The target is the EfeO-type cupredoxin-like domain-containing protein from Hydrogenophaga.

Target sequence: MGSALGLAQADGMPTYRLTAREGRFEPAELVVPKGLKFRLEITNAGPDPVEFESLELRKEKVLAPGVTSSLVFRPLDAGRYRFFDDFHQTTGQGAIVAR

Starting minibinder: MSREEILERIREALRRELLKEFGRLPEMHSVRTPRRAKLWFEAEGMTEEQYDRLEEIAERIARENGFEALVEELEPGERQVLIRNIDPNR

A model of the two together, with the target as the first chain:
């Protein structure tokens, strides 16, 4: 699995990376191109379970410690789409920005 | 009835329907967070029509029990079904 910065996946889908660490997402704001289907590769680098949850996008994935998993997103209109970690609700906040 | 008890009824209904429809059962997982009781499983190697049918089954069973289903693409050809309570305060 390649990083969003350097590697396209074999299927040609743009891939962006998100890491959960110490109850926070890195980066907290993830910029993606509008109008293109994309993959988000999420790694839990911490010792506790975490979650990627976006109510507006209706996306949710629970990740055990050390796990990397993916979510595929439909093409998004320009906008800001909030997400959060239900296990770390105060610190684990972020957004996907499509532009 | 508690969220855990409802989720177990959902699990039982899913097991029956998925076995009947697809001839096999996925490994199902569950967790409780402060706001949710959640059950999920992953499916792969299905046709588009089979994924549509999976979504229909999951959405119906969840709705019949006052829960909701999210069917999400994890990778091309792999989907997650996640079922959770609708109201995080109940």

All structures and outcomes described here are computed predictions, and none has been checked in the laboratory.

## Candidate 1: F67W

The swap F67W enlarged a binder loop residue that had no steady contact with the target. The candidate was superior by the score to the starting design and became the reference, the running best on which the next swap was made. W67 made no lasting contact either, so the interface did not explain the gain.

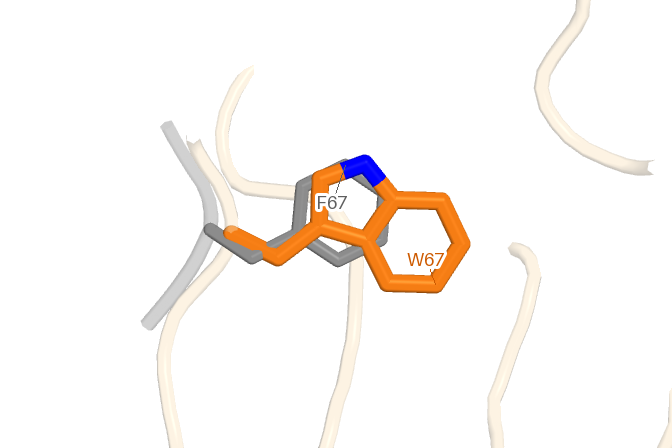
F67W, with the old side chain gray and the new one orange; target residues, blue in close-ups, are too distant to appear here. These views use one predicted model apiece and draw its polar contacts as dashes; a bond that most other predictions lack is treated as absent in the text.

## Candidate 2: K38I

On binder strand 2, K38 formed salt bridges with the target's E51, E53, E60 and D86. With K38I, the candidate scored far below the reference and could not be placed reliably on the target. Isoleucine probably left this acidic cluster short of a positive partner.

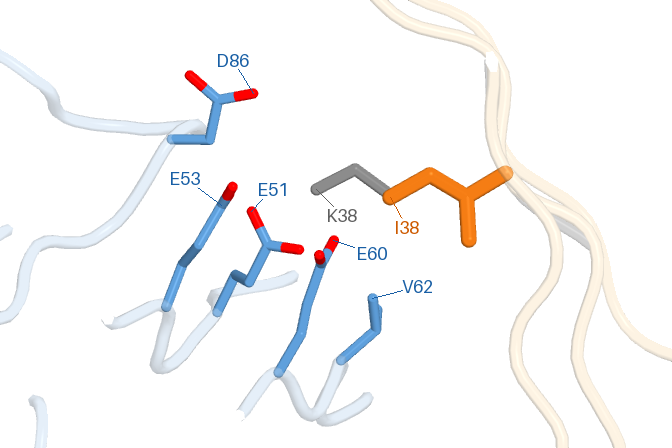
K38I laid onto the reference pose, with target E51, E53, E60, V62 and D86.

## Candidate 3: E75R

E75R reversed a charge on binder strand 3, where E75 paired with target R39 and hydrogen-bonded to S70, despite lying near the acidic D11. The result was far inferior by the score. R75 only grazed target V67 and T68, and binder K38, L70 and E72 lost packing contacts. Repulsion from R39 likely outweighed any relief near D11.

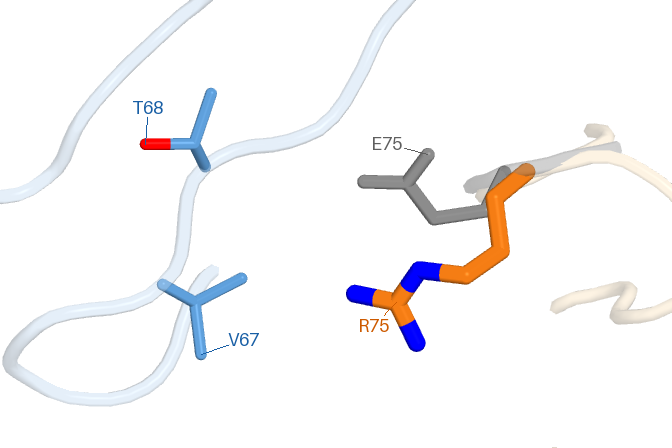
E75R with target V67 and T68, the old binder laid onto the new pose.

## Candidate 4: R36E

Binder R36, on strand 2, made a salt bridge with target E53. R36E proved greatly inferior to the reference. No dependable pose emerged, plausibly because the swap pointed a negative charge at an already acidic surface.

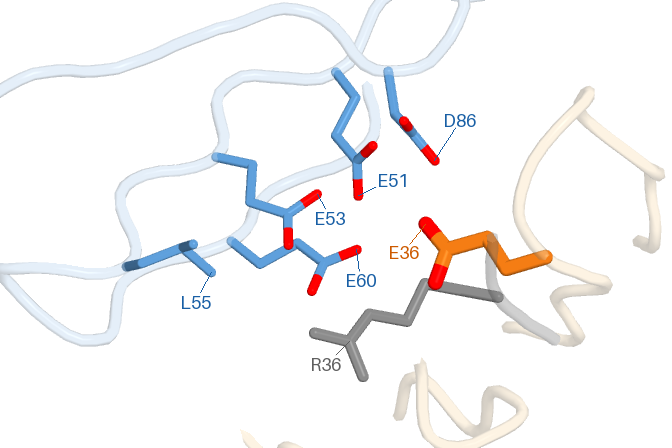
R36E with target E51, E53, L55, E60 and D86.

## Candidate 5: E73I

E73I replaced a strand 3 glutamate that bridged to target K37, lay against V72 and shared a backbone hydrogen bond with it. By the score, this candidate was much inferior. Isoleucine kept both V72 contacts but lost the salt bridge, suggesting that backbone pairing and packing could not substitute for the charge.

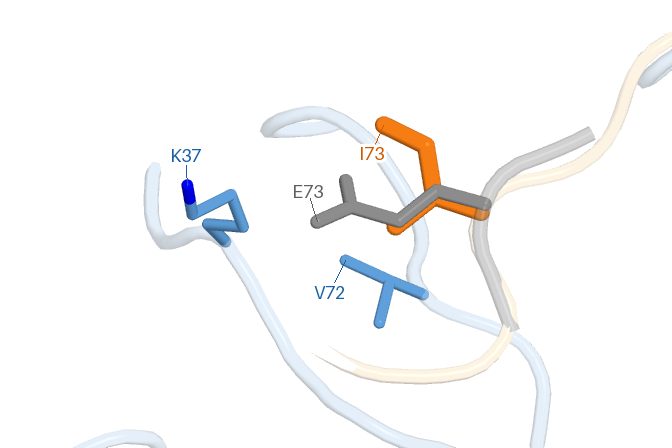
E73I beside target K37 and V72.

## Candidate 6: E75L

E75L put a nonpolar side chain where binder E75 engaged target R39 and S70. It was far inferior to the reference, and its placement was uncertain. Since removing the charge and reversing it both hurt, the glutamate's polar bonds were probably what mattered.

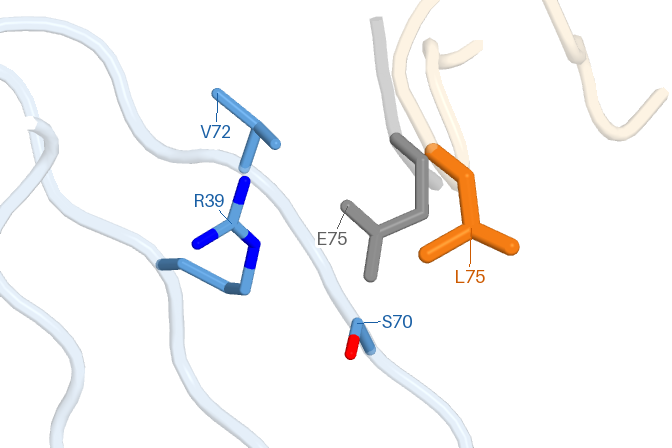
E75L laid onto the reference pose, with target R39, S70 and V72.

## Candidate 7: T33Y

On binder strand 1, T33 hydrogen-bonded to target D86 and nestled against both D86 and F87. T33Y came out inferior by a wide margin. Tyrosine retained the hydrogen bond and the F87 contact, but binder R36 switched from target E53 to D86, and binder E68 lost its bridge to target R58. The bulky ring may have shifted the whole fit.

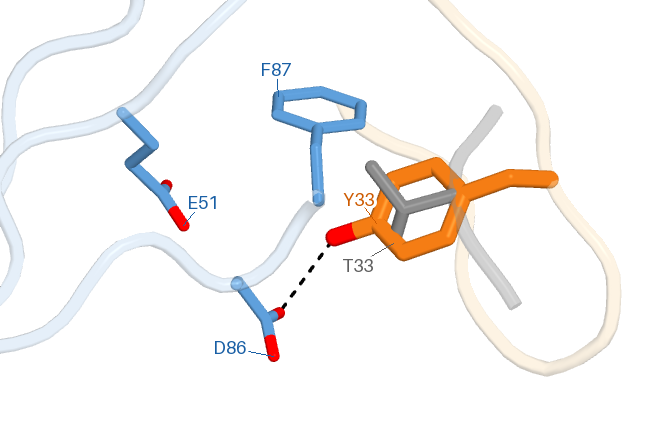
T33Y with target E51, D86 and F87, the old binder laid onto the new pose.

## Candidate 8: E42D

E42D shortened, by one methylene, the strand 2 side chain that paired with target K61. The score rated it far inferior. D42 still reached K61, but contacts vanished between binder L70 and target R58, and between binder E73 and target K37. Holding the bridge with a shorter arm perhaps pulled other residues out of position.

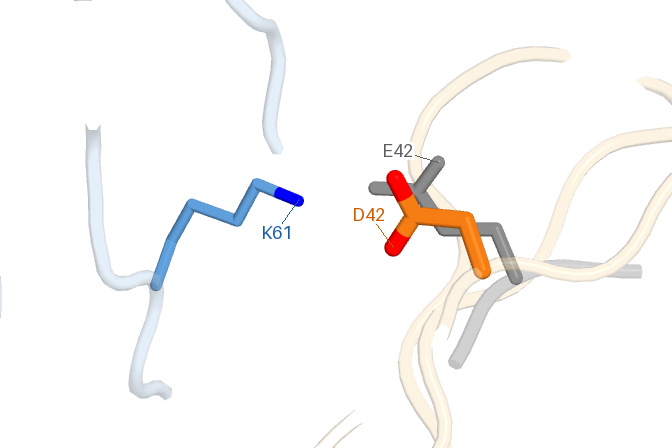
E42D beside target K61.

## Candidate 9: T33F

T33F placed a ring with no hydroxyl where the binder's threonine met target D86 and F87. It was greatly inferior by the score. F33 touched D86 but lost the hydrogen bond and the F87 contact, while binder E73 parted from target K37. As with tyrosine, excess bulk was a likely cause.

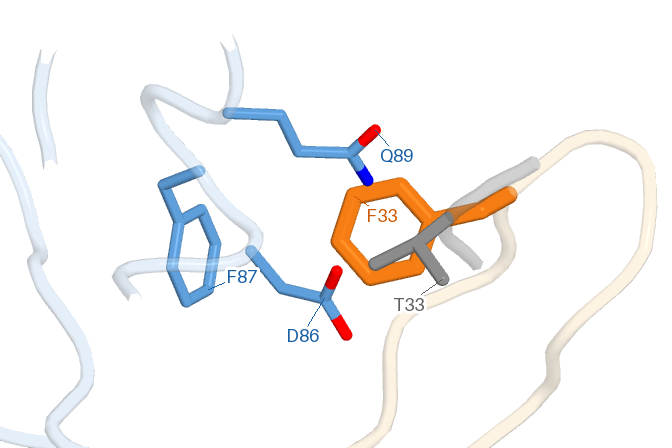
T33F with target D86, F87 and Q89, the old binder laid onto the new pose.

## Candidate 10: R32L

Binder R32, on strand 1, only brushed target F87. R32L left the candidate far inferior, with no trustworthy pose. So faint a contact could not account for the drop, although the arginine might have supported the binder's fold or charge balance.

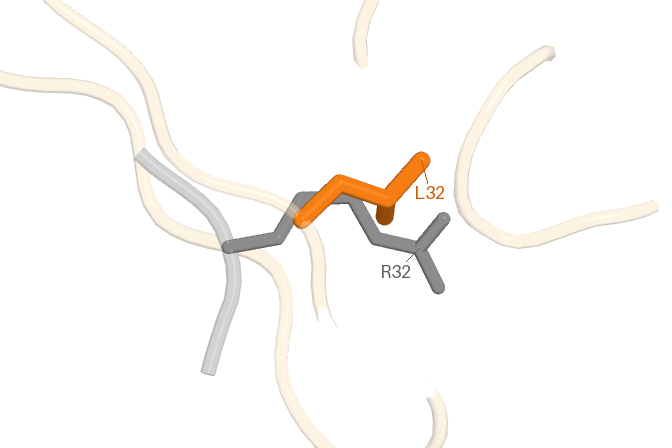
R32L, with no target residue near enough to draw.

## Candidate 11: V31W

V31W enlarged a strand 1 residue that rested against target F87. Against the reference, it was much inferior. Tryptophan kept F87 and also reached target P49, so the contacts offered no clear explanation. Touching more of the target did not guarantee a better design.

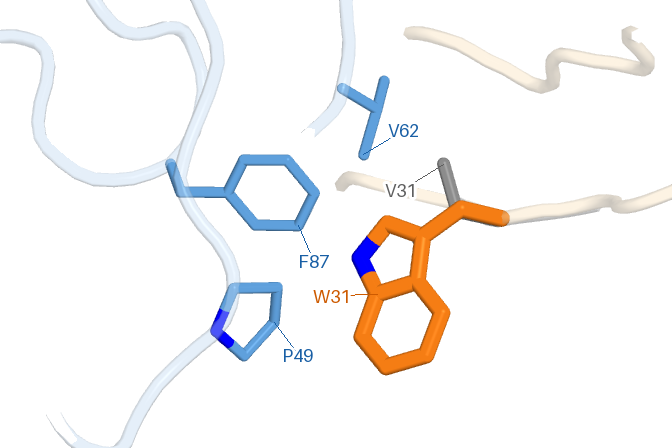
V31W with target P49, V62 and F87.

## Candidate 12: E68Y

On binder strand 3, E68 formed a salt bridge with target R58. E68Y was far inferior by the score and yielded no convincing pose. A neutral ring presumably could not replace the attraction between glutamate and arginine.

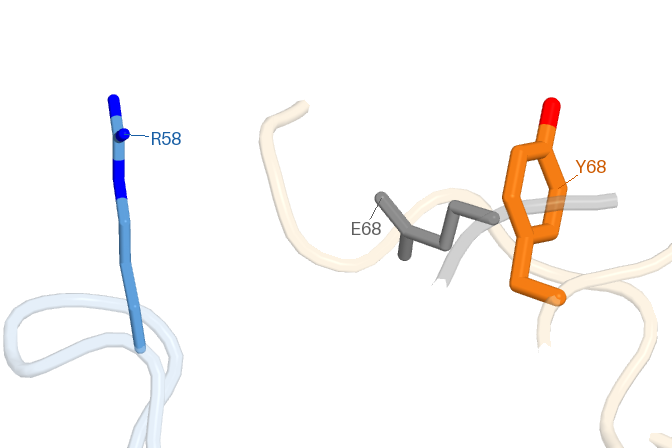
E68Y with target R58.

## Candidate 13: L82R

L82R introduced a positive charge on binder strand 4, where leucine lay against target E60. The candidate was inferior by a large margin, and its docking was uncertain. Although arginine could in principle pair with E60, it may have been too long, or repelled by binder K38 and R84, which already engaged that glutamate.

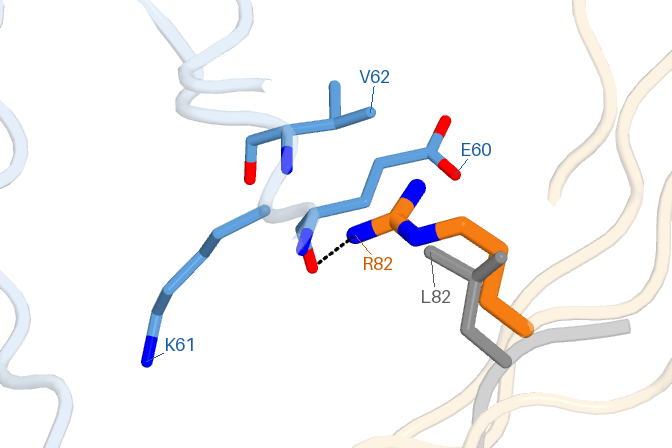
L82R with target E60, K61 and V62.

## Candidate 14: E72Q

In the reference, which still carried only F67W, E72 of strand 3 touched target K59 and E60 and hydrogen-bonded to the E60 backbone. E72Q was superior by the score and was carried forward. Glutamine kept that hydrogen bond and settled against target L71. Its neutral amide probably eased repulsion from E60 while offering a good hydrogen-bond donor.

Elsewhere, binder P34 gained contact with target D86 and F87, and binder P76 with target M13. In exchange, binder V31, W40 and Q80 lost their respective contacts with target F87, V62 and the E60 backbone.

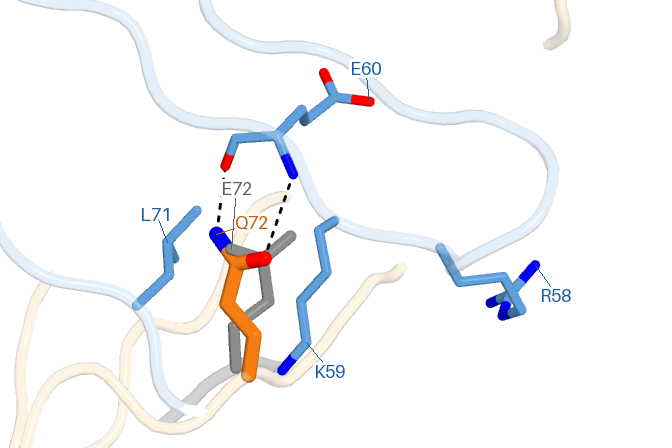
E72Q with target R58, K59, E60 and L71.

## Candidate 15: L82I

L82I changed the branching of the strand 4 side chain lying against target E60. It proved superior to the F67W/E72Q reference and took its place. I82 still touched E60, while binder L70 lost contact with target K59 and binder R84 no longer sat close to the like-charged target R58. Isoleucine's preference for strands may have helped, as may the reduced repulsion.

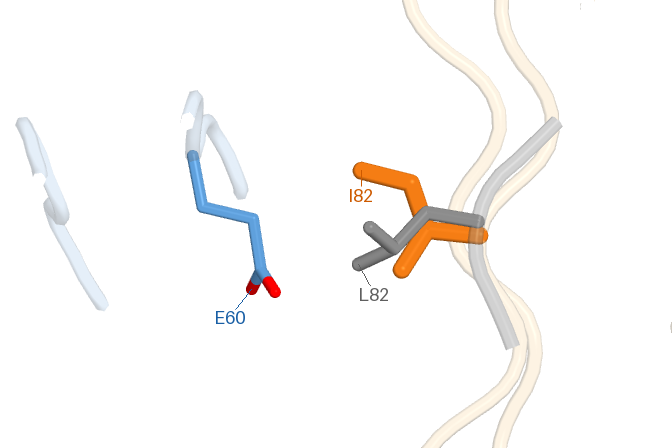
L82I beside target E60.

## Candidate 16: K38I in a new background

K38I was made in the F67W/E72Q/L82I reference, where the lysine bridged to target E51 and E60. By the score it was again far inferior. This time isoleucine lay against E60, but nonpolar contact apparently could not repay the lost salt bridges.

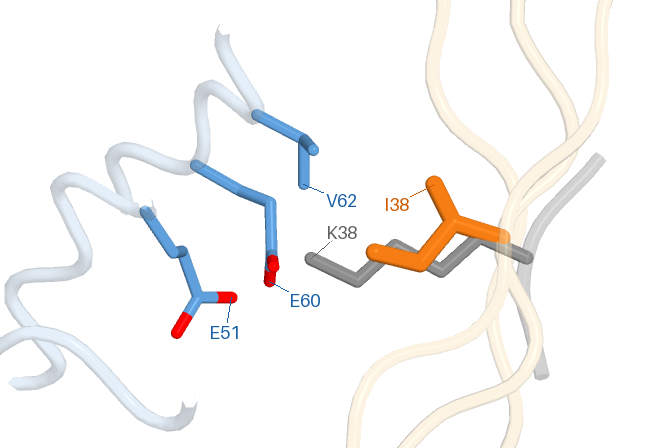
K38I with target E51, E60 and V62.

## Candidate 17: T33S

T33S removed a methyl group from the binder threonine that contacted target D86 and F87. The candidate was inferior, though by less than the aromatic swaps had been against their reference. Serine kept the hydrogen bond and both packing contacts, while binder L70 lost touch with target E60, binder K38 gained packing there, and binder R84 gained a bridge to target E53. Threonine's branched shape may have steadied the strand better.

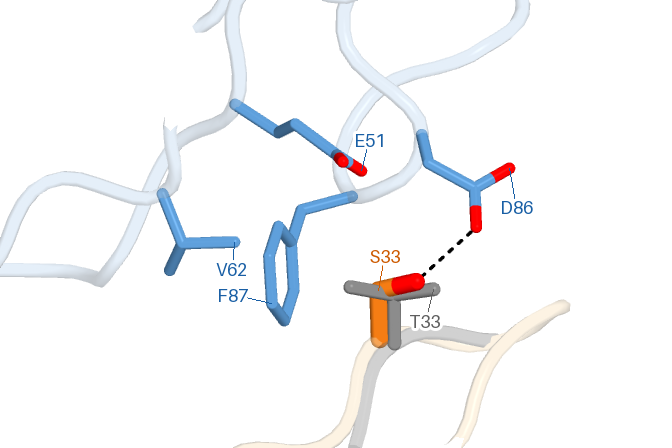
T33S with target E51, V62, D86 and F87.

## What the target wants from a binder

The best design overall was F67W/E72Q/L82I, far superior to the start by the score and with a confidently predicted interface.

Final sequence: MSREEILERIREALRRELLKEFGRLPEMHSVRTPRRAKLWFEAEGMTEEQYDRLEEIAERIARENGWEALVQELEPGERQVIIRNIDPNR

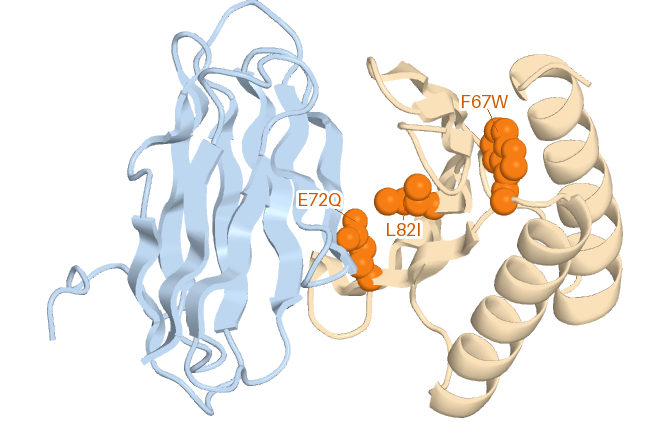
The final complex, with the target pale blue, the binder pale orange and the side chains of F67W/E72Q/L82I as orange spheres.

The predictions favor a binder that matches the target's charges patch by patch. Positive side chains at binder positions 35, 36, 38 and 84 face the target's acidic E51, E53, E60 and D86. Glutamates at binder positions 68, 73 and 75 meet target R58, K37 and R39, respectively, and position 73 also pairs its backbone with target V72.

Near target E60, the predictions favor a neutral amide at binder position 72 and a compact, branched nonpolar residue at 82. Against target D86 and F87, they prefer threonine at binder position 33 over serine or a ring. They also favor the binder's W67, R32 and full-length E42, for reasons that direct contacts did not settle.

The swaps to avoid, by these predictions, are those that remove or reverse a paired charge, add aromatic bulk at binder positions 31 or 33, or put arginine at 82. At the interface, the gains came from swaps that kept side-chain size and adjusted charge or branching.